# Side-chain changes in a minibinder against a radical SAM protein

The target was a radical SAM core domain-containing protein.

Target sequence: MNFAGYEPVDLINGEGVRCSLWVSGCSHGCRGCFNQKAWSYSYGKPFTHENVEQVLKDLSRPFVKGLTILGGEPLDPQNIDNVQNLIEKVRDVYGSSKDIMVYTGYTFEEVPLYIKNLVDIIVDGKYEINNPTTKPFRGSDNQRLWTKTASGWQSD

Starting minibinder: NNPNLSEEEKEEIRREAKELMDAYARAMRIKILREELGYPIEHPVLSDRQMEQIAELIIRILKQL

Predicted structure:
């Protein structure tokens, strides 16, 4: 798996201070996508075990609330195993003390249960350039923000 | 000046605060350009509540000094 970028202090892509990882590779082909370079699975750099260690280190900072995984498509068949591996390593070190958020162009209903069991927050839906929104943490109004609560997953 | 902190601990707090302040400035620039000036910035919508909470966090971190 390649990654297009990494931001250890991100205030844009989720509630609180995030460590944000942009994976490479996407097959959605959304019109007006702001990161079309990241559609290529070979774009960016290889995501190595050294990169995993850096994410774990950056998450240790008390002001960091959690990890956001976005970019191309984190749940793409070519990425999902590596994304699962990263999430599991974060859970091994931090348990529930750091939350995990994923942006996906898939619908929530399409997200595999084993992924839903590993994460806390999902923003689902393809970006739609002609569907503006005022809702936080979304690019278009068709996208939903799903939060795992004690009574199950809830969307706004 | 907190006498319970080493100089190394104080410098780490200053570094953390600067990192957060720089991130806050970037997020506010995006917010202003998109919301006040109408520039087509391809970023998620920022939360006013989030920006307030981050500002309070920065203040709390600096108050440790």
């Amino acid at each position: 798996m390649n990654f297009a970028g990494y931001e250890p202090v991100d205030l844009i892509n989720g509630e609180g201070v995030r460590c944000s990882l942009w994976v490479s590779g996407c097959s959605h082909g959304c019109r007006g996508c702001f990161n079309q370079k990241a559609w290529s699975y070979s774009y960016g750099k290889p995501f190595t075990h050294e990169n995993v260690e850096q994410v774990l280190k950056d998450l240790s900072r008390p002001f960091v609330k959690g990890l956001t995984i976005l970019g191309g498509e984190p749940l793409d068949p070519q990425n999902i195993d590596n994304v699962q591996n990263l999430i599991e390593k974060v859970r091994d070190v931090y348990g529930s003390s750091k939350d995990i958020m994923v942006y996906t162009g898939y619908t929530f209903e399409e997200v595999p249960l084993y992924i839903k069991n590993l994460v806390d927050i999902i923003v689902d839906g393809k970006y739609e350039i002609n569907n503006p929104t005022t809702k936080p943490f979304r690019g278009s109004d068709n996208q939903r923000l799903w939060t795992k609560t004690a009574s199950g997953w809830q969307s706004d | 000046n907190n006498p319970n902190l080493s100089e190394e601990e104080k410098e780490e707090i200053r570094r953390e605060a600067k990192e957060l302040m720089d991130a806050y400035a970037r997020a506010m620039r995006i917010k202003i350009l998109r919301e006040e000036l109408g520039y087509p910035i391809e970023h998620p919508v920022l939360s006013d509540r989030q920006m307030e909470q981050i500002a309070e966090l920065i203040i709390r971190i600096l108050k440790q000094l």

All structures and binding effects described here were inferred by computation, and none was measured.

## A23W+P44N

Set against the starting design, the A23W+P44N mutant was predicted to bind far more weakly. Binder Ala23, in the first helix, had rested against target Leu11, and loop residue Pro44 against target Ile12, Phe137 and Arg138. The mutant could not be placed reliably, so crowding by tryptophan and loss of proline's rigidity both remained possible causes.

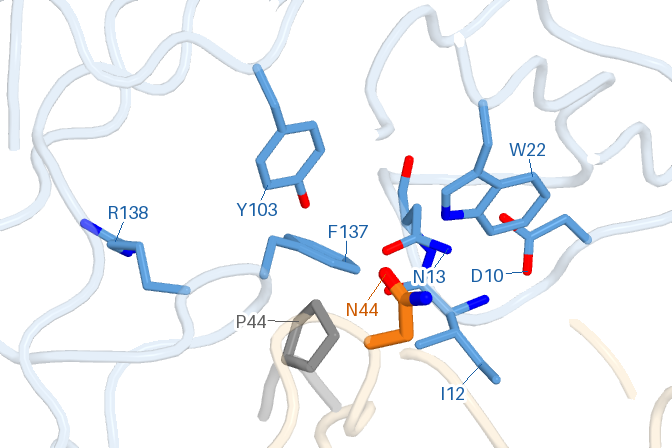
P44N overlaid on the earlier pose, with the old side chain gray, the new one orange and target residues, including Ile12, Phe137 and Arg138, blue. Each close-up shows one of several predicted models, with close polar atoms joined by dashes; a bond that most other predictions lack is treated as absent in the text.

## E19D+S47D

With E19D+S47D in place, predicted binding was much weaker. The binder's Glu19 had touched target Val9 and formed a salt bridge with Arg61, while its Ser47 lay against target Pro136. No dependable pose emerged. The shorter acid may have fallen short of the arginine, or the added loop charge may have been poorly accommodated.

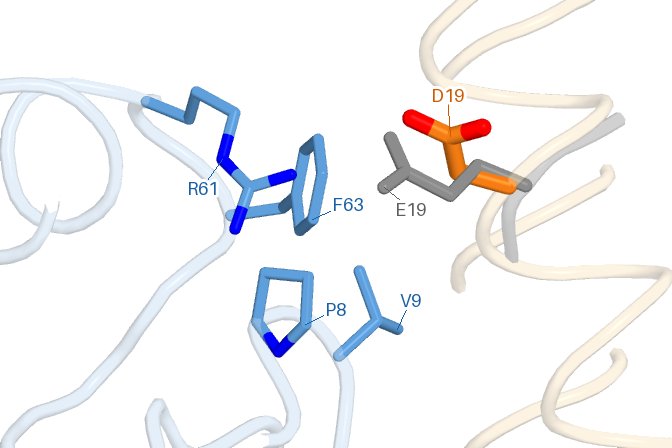
E19D with target Val9, Arg61 and Phe63.

## E16N+A27L

E16N+A27L made the design a far poorer binder in the prediction. In the binder's first helix, Glu16 had met target Phe63 and Ala27 had met target Leu11. One change removed a charge and the other added bulk, but the uncertain pose left the cause open.

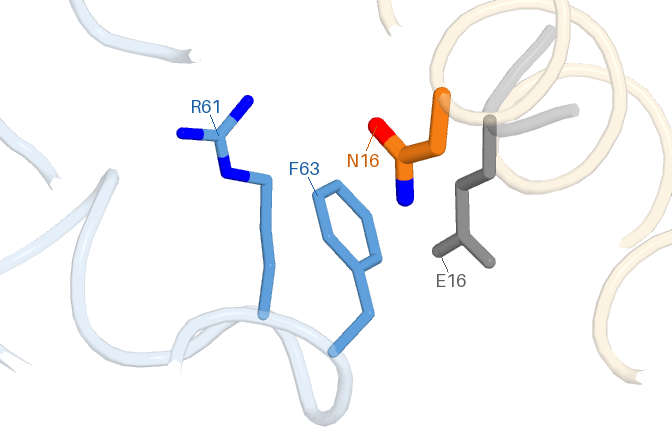
E16N with target Arg61 and Phe63.

## L20W+E42W

L20W+E42W was predicted to disfavor complex formation strongly. Binder Leu20 had nestled against target Val17 and Phe63, and binder Glu42 had touched target Phe34 and hydrogen-bonded to its backbone. Either tryptophan may have been too large, although no reliable pose was available to show this.

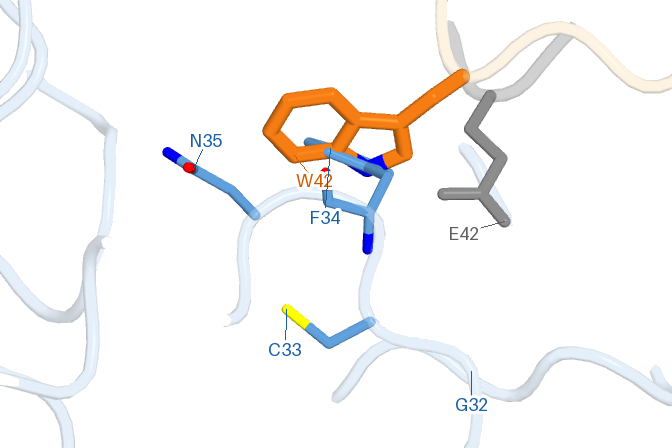
E42W overlaid on the earlier pose, beside target Cys33, Phe34 and Asn35.

## L20I+Q50N

Compared with the starting design, L20I+Q50N had superior predicted binding and became the working design. Binder Ile20 kept contact with target Phe63 but lost Val17. In the second helix, Asn50 still touched target Glu15 and Phe137 and hydrogen-bonded to the Gly16 backbone, but gave up glutamine's bonds to Leu11 and Gly14. Binder Ile30 and Leu46 also left target Ile12. These losses did not explain the gain.

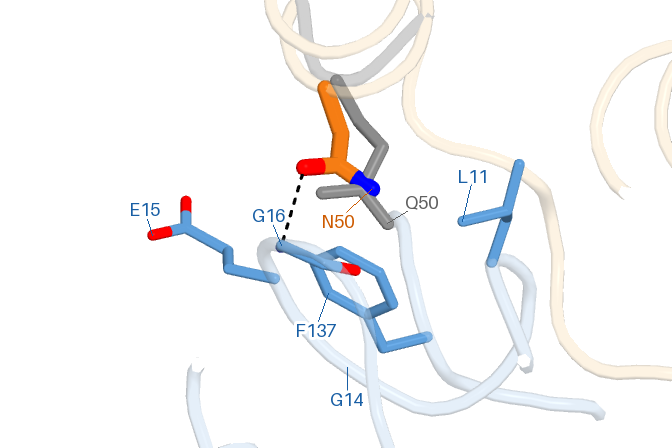
Q50N with target Leu11, Gly14, Glu15, Gly16 and Phe137.

## I20F+E42I

With I20F+E42I, computed binding was far weaker than for the working design. Binder Phe20 reached target Val9 and Val17 as well as Phe63. Binder Ile42, whose side chain cannot hydrogen-bond, kept only target Tyr127, losing Cys33 and Phe34. Wider aromatic contact thus did not ensure a gain, though neither change could be blamed alone.

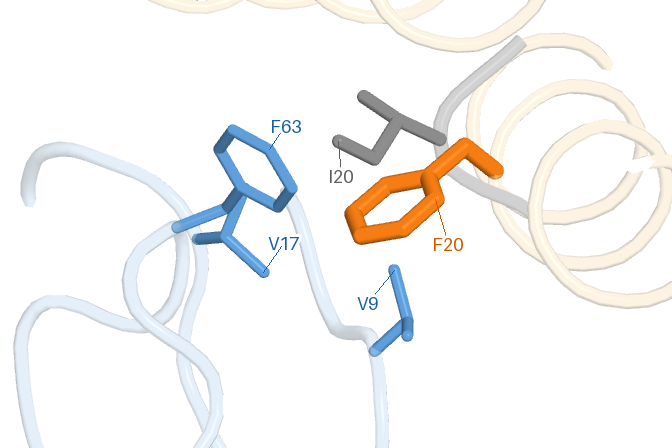
I20F with target Val9, Val17 and Phe63.

## E16D

Relative to the working design, E16D gave a better predicted binder and was carried forward. Binder Asp16 retained contact with target Phe63 and added a salt bridge to Arg61, while binder Ile61 regained contact with target Phe63. The shorter side chain probably positioned its carboxylate better for the arginine.

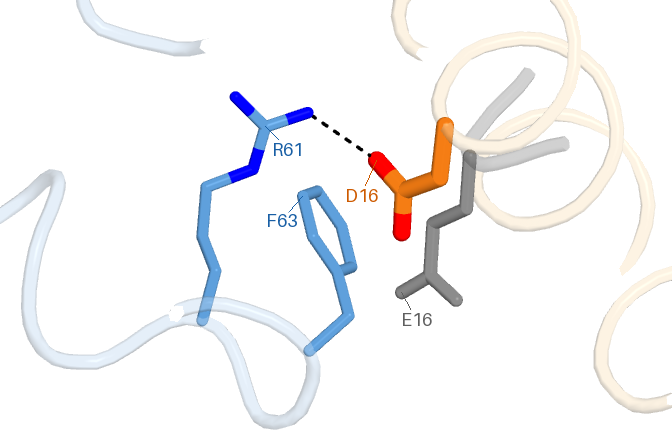
E16D with target Arg61 and Phe63.

## P40N+E42G

P40N+E42G likely left complex formation unaffected and was not kept. In the binder loop, Asn40 touched target Phe34 and hydrogen-bonded to Tyr127, where proline had made no lasting contact. Gly42 largely gave up glutamate's contact with target Phe34. The changes might have offset each other, or both might have mattered little.

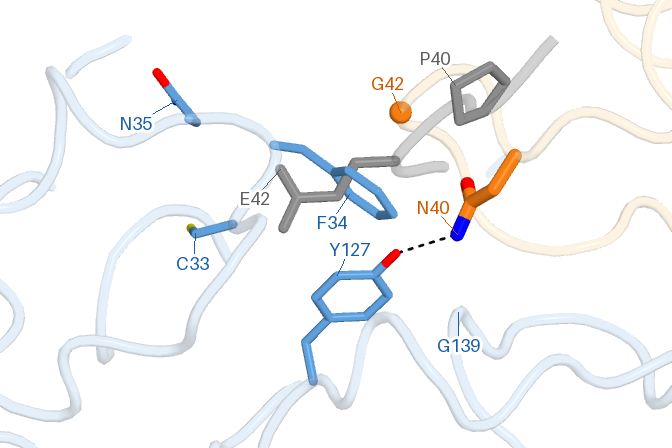
P40N+E42G with target Cys33, Phe34, Asn35 and Tyr127.

## N50Q

Against the working design, the N50Q mutant's predicted binding was far inferior. Binder Gln50 only grazed target Pro136 and Phe137, losing asparagine's contact with Glu15 and hydrogen bond to the Gly16 backbone. The salt bridge from binder Asp16 to target Arg61 also disappeared. Glutamine had bonded well in the starting design, so the preference for the shorter amide may have depended on the surrounding changes.

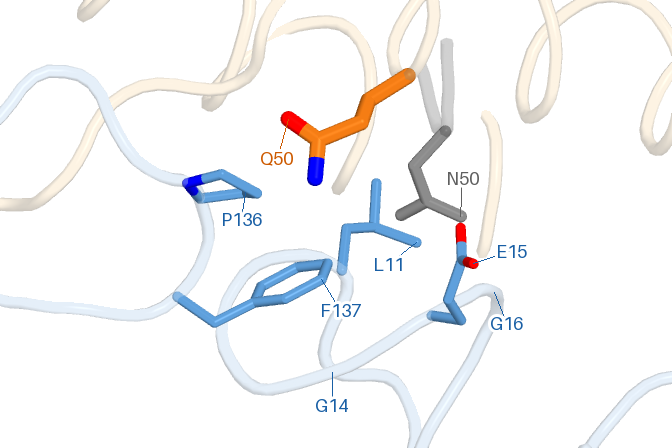
N50Q with target Glu15, Gly16, Pro136 and Phe137.

## E42G

With E42G alone, predicted binding was about the same, and the working design stood. Removing the binder's side chain nearly abolished its contact with target Phe34, suggesting that this contact contributed little.

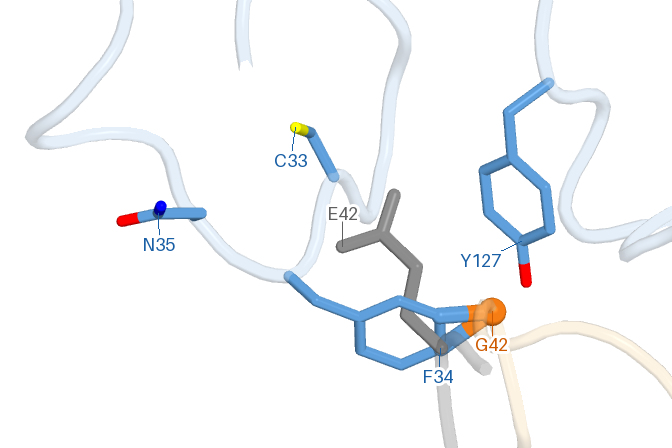
E42G with target Cys33, Phe34, Asn35 and Tyr127.

## E42K+I61R

E42K+I61R made the design a poorer predicted binder. Binder Lys42 still lay against target Phe34, but the binder's new Arg61 abandoned target Phe63, and its Asp16 lost the salt bridge. Replacing a hydrophobic contact with a charge plausibly hurt, although the charge reversal at position 42 could also have contributed.

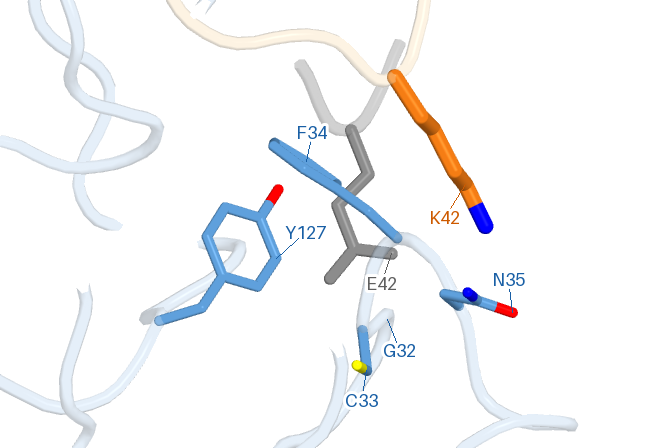
E42K with target Cys33, Phe34, Asn35 and Tyr127.

## P40N

P40N alone likely had no appreciable effect on complex formation and was set aside. Binder Asn40 merely brushed target Phe34, without the Tyr127 hydrogen bond seen in the double mutant. Both changes in that mutant had therefore proved neutral separately.

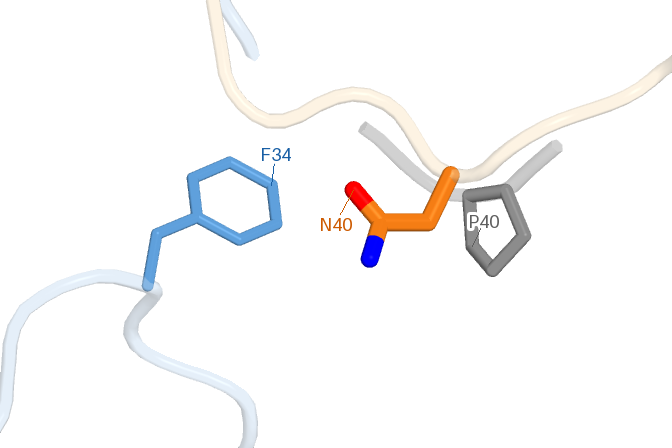
P40N with target Phe34.

## K10R

The K10R mutant was indistinguishable from the working design in predicted binding and was not adopted. Neither side chain at this position in the binder's first helix engaged the target consistently, and the charge was conserved.

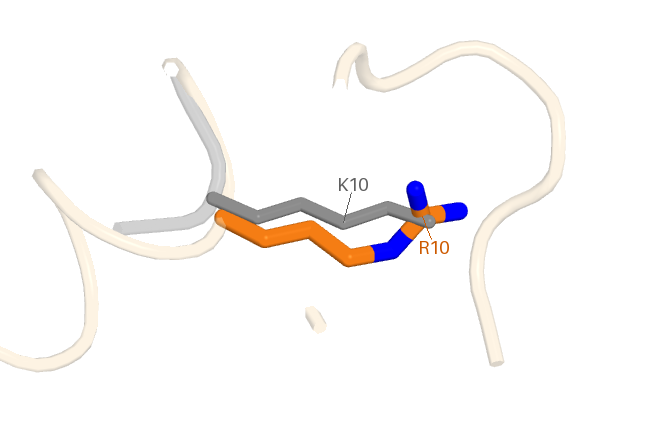
K10R, with no target residue near enough to be drawn.

## H43N

With H43N in place, computed binding was essentially unchanged. The binder loop traded histidine's faint contact with target Arg138 for an equally faint one with Ile12. Binder Ile30 and Leu46 settled against target Ile12 without evident benefit, and His43 stayed.

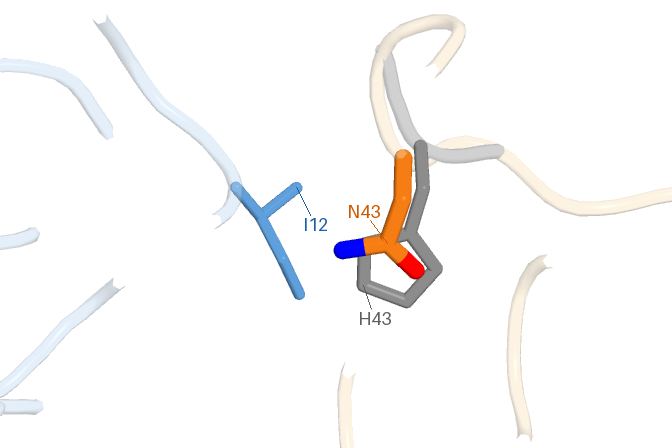
H43N with target Ile12.

## V45I

V45I produced an equivalent binder in the prediction and was not retained. Like valine, binder Ile45 lay along target Thr133, Thr134, Lys135 and Pro136, with backbone hydrogen bonds to Phe137 and Arg138. Such main-chain bonds do not involve the side chain, which may explain the tolerance for a similar branched residue.

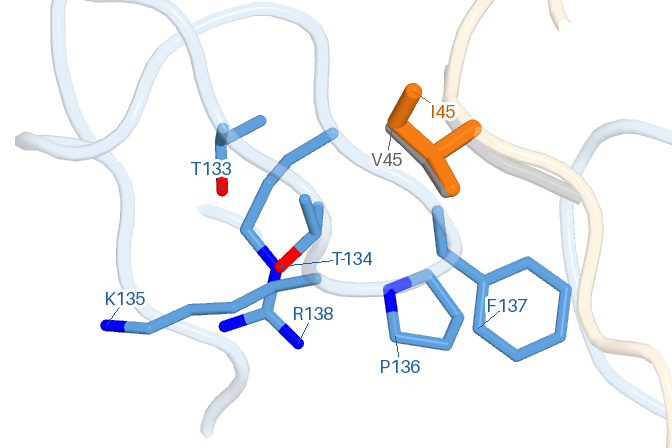
V45I with target residues Thr133 through Arg138.

## P44F+I54L

P44F+I54L was expected to disfavor complex formation heavily. Binder Phe44 lost target Ile12, kept Phe137 and Arg138, and spread to Phe34, Tyr103 and Gly139. Binder Leu54 preserved isoleucine's contacts with target Leu11 and Gly16. Losing proline's compact, rigid ring seemed the likelier cause, but it was not tested alone.

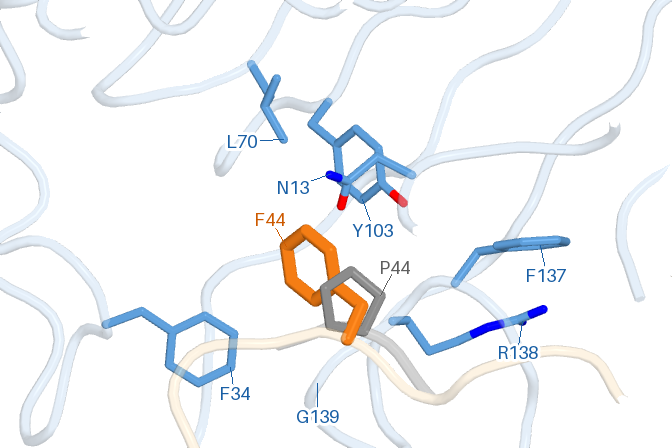
P44F with target Phe34, Tyr103, Phe137, Arg138 and Gly139.

## L46V+R60S

The L46V+R60S mutant surpassed the working design in predicted binding and replaced it. Binder Val46, like leucine, only skimmed target Ile12, and position 60 in the second helix made no persistent contact before or after. Elsewhere, binder Arg26 gained a hydrogen bond to the target's Val9 backbone, and binder Ala27 and Ile30 closed against target Ile12. The benefit may have been indirect, through better seating of the first helix.

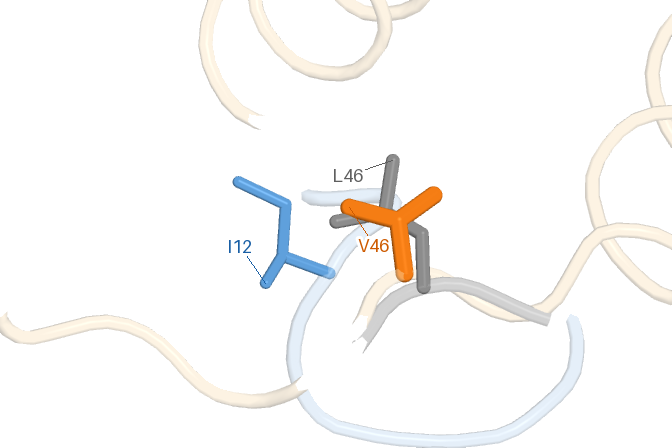
L46V with target Ile12.

## E42G

With E42G in this new background, predicted binding was again about the same, so glutamate stayed. Here binder Glu42 had touched target Cys33, Phe34 and Asn35, hydrogen-bonding to the backbone of the latter two. Glycine kept only a trace of the Phe34 contact, suggesting that even this richer network was dispensable.

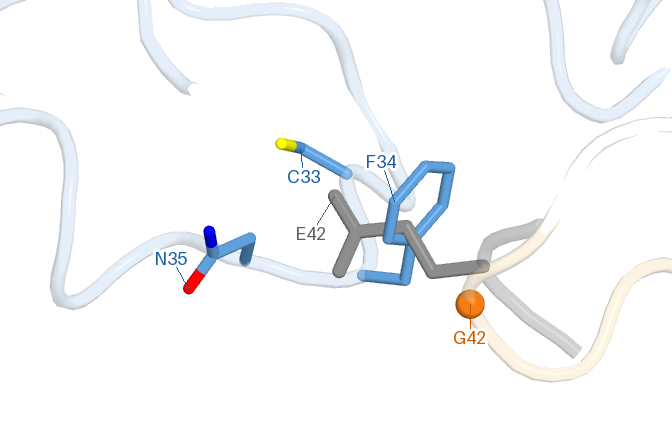
E42G with target Cys33, Phe34 and Asn35.

## Y24H+E42G

Y24H+E42G gave a predicted binder equivalent to the working design and was not kept. In the binder's first helix, His24 maintained tyrosine's contact with target Leu11, while Gly42 again shed most of glutamate's contacts. Since E42G alone had been neutral, the smaller ring appeared adequate.

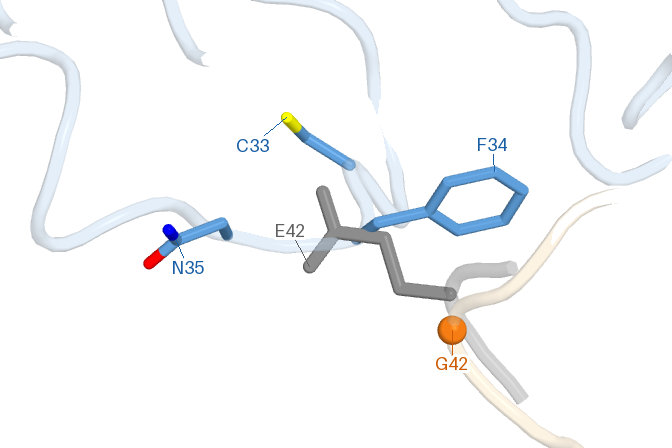
E42G with target Cys33, Phe34 and Asn35.

## The resulting design

The best design carried E16D+L20I+L46V+Q50N+R60S. Its interface was modelled with confidence, and its predicted binding was far better than that of the starting design.

Final sequence: NNPNLSEEEKEEIRRDAKEIMDAYARAMRIKILREELGYPIEHPVVSDRNMEQIAELIISILKQL

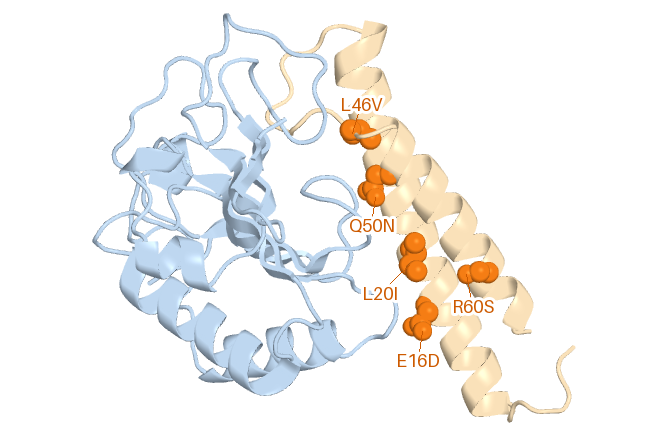
The final complex, with the target pale blue, the binder pale orange and side chains differing from the start as orange spheres.

## What the target wants from a binder

The predictions favored binder acids, Asp16 and Glu19, beside target Arg61, and aliphatic side chains at binder positions 20, 57 and 61 around target Phe63. The target's stretch from Val9 to Ile12 was covered by the binder's small Ala23 and Ala27, a ring at position 24, and Ile30 and Ile54. Binder Arg26 paired with target Glu7.

Exposed target backbone called for well-placed polar partners. Binder Asn50 bonded to target Leu11 and Gly16, and the main chain of binder position 45, whether valine or isoleucine, bonded to target Phe137 and Arg138. Binder Pro44 held the neighboring spot against target Ile12. Binder Val46 and Ser60 were favored as a pair, while positions 10, 40 and 43 tolerated the changes tried, and position 42 accepted glycine.

The clearest change to avoid was lengthening binder Asn50 to glutamine once Ile20 and Asp16 were present. Mutants with large aromatics at binder positions 20, 23 or 44, leucine at 27, aspartate at 19 and 47, or arginine at 61 also had weaker predicted binding, although these changes were tested only in pairs.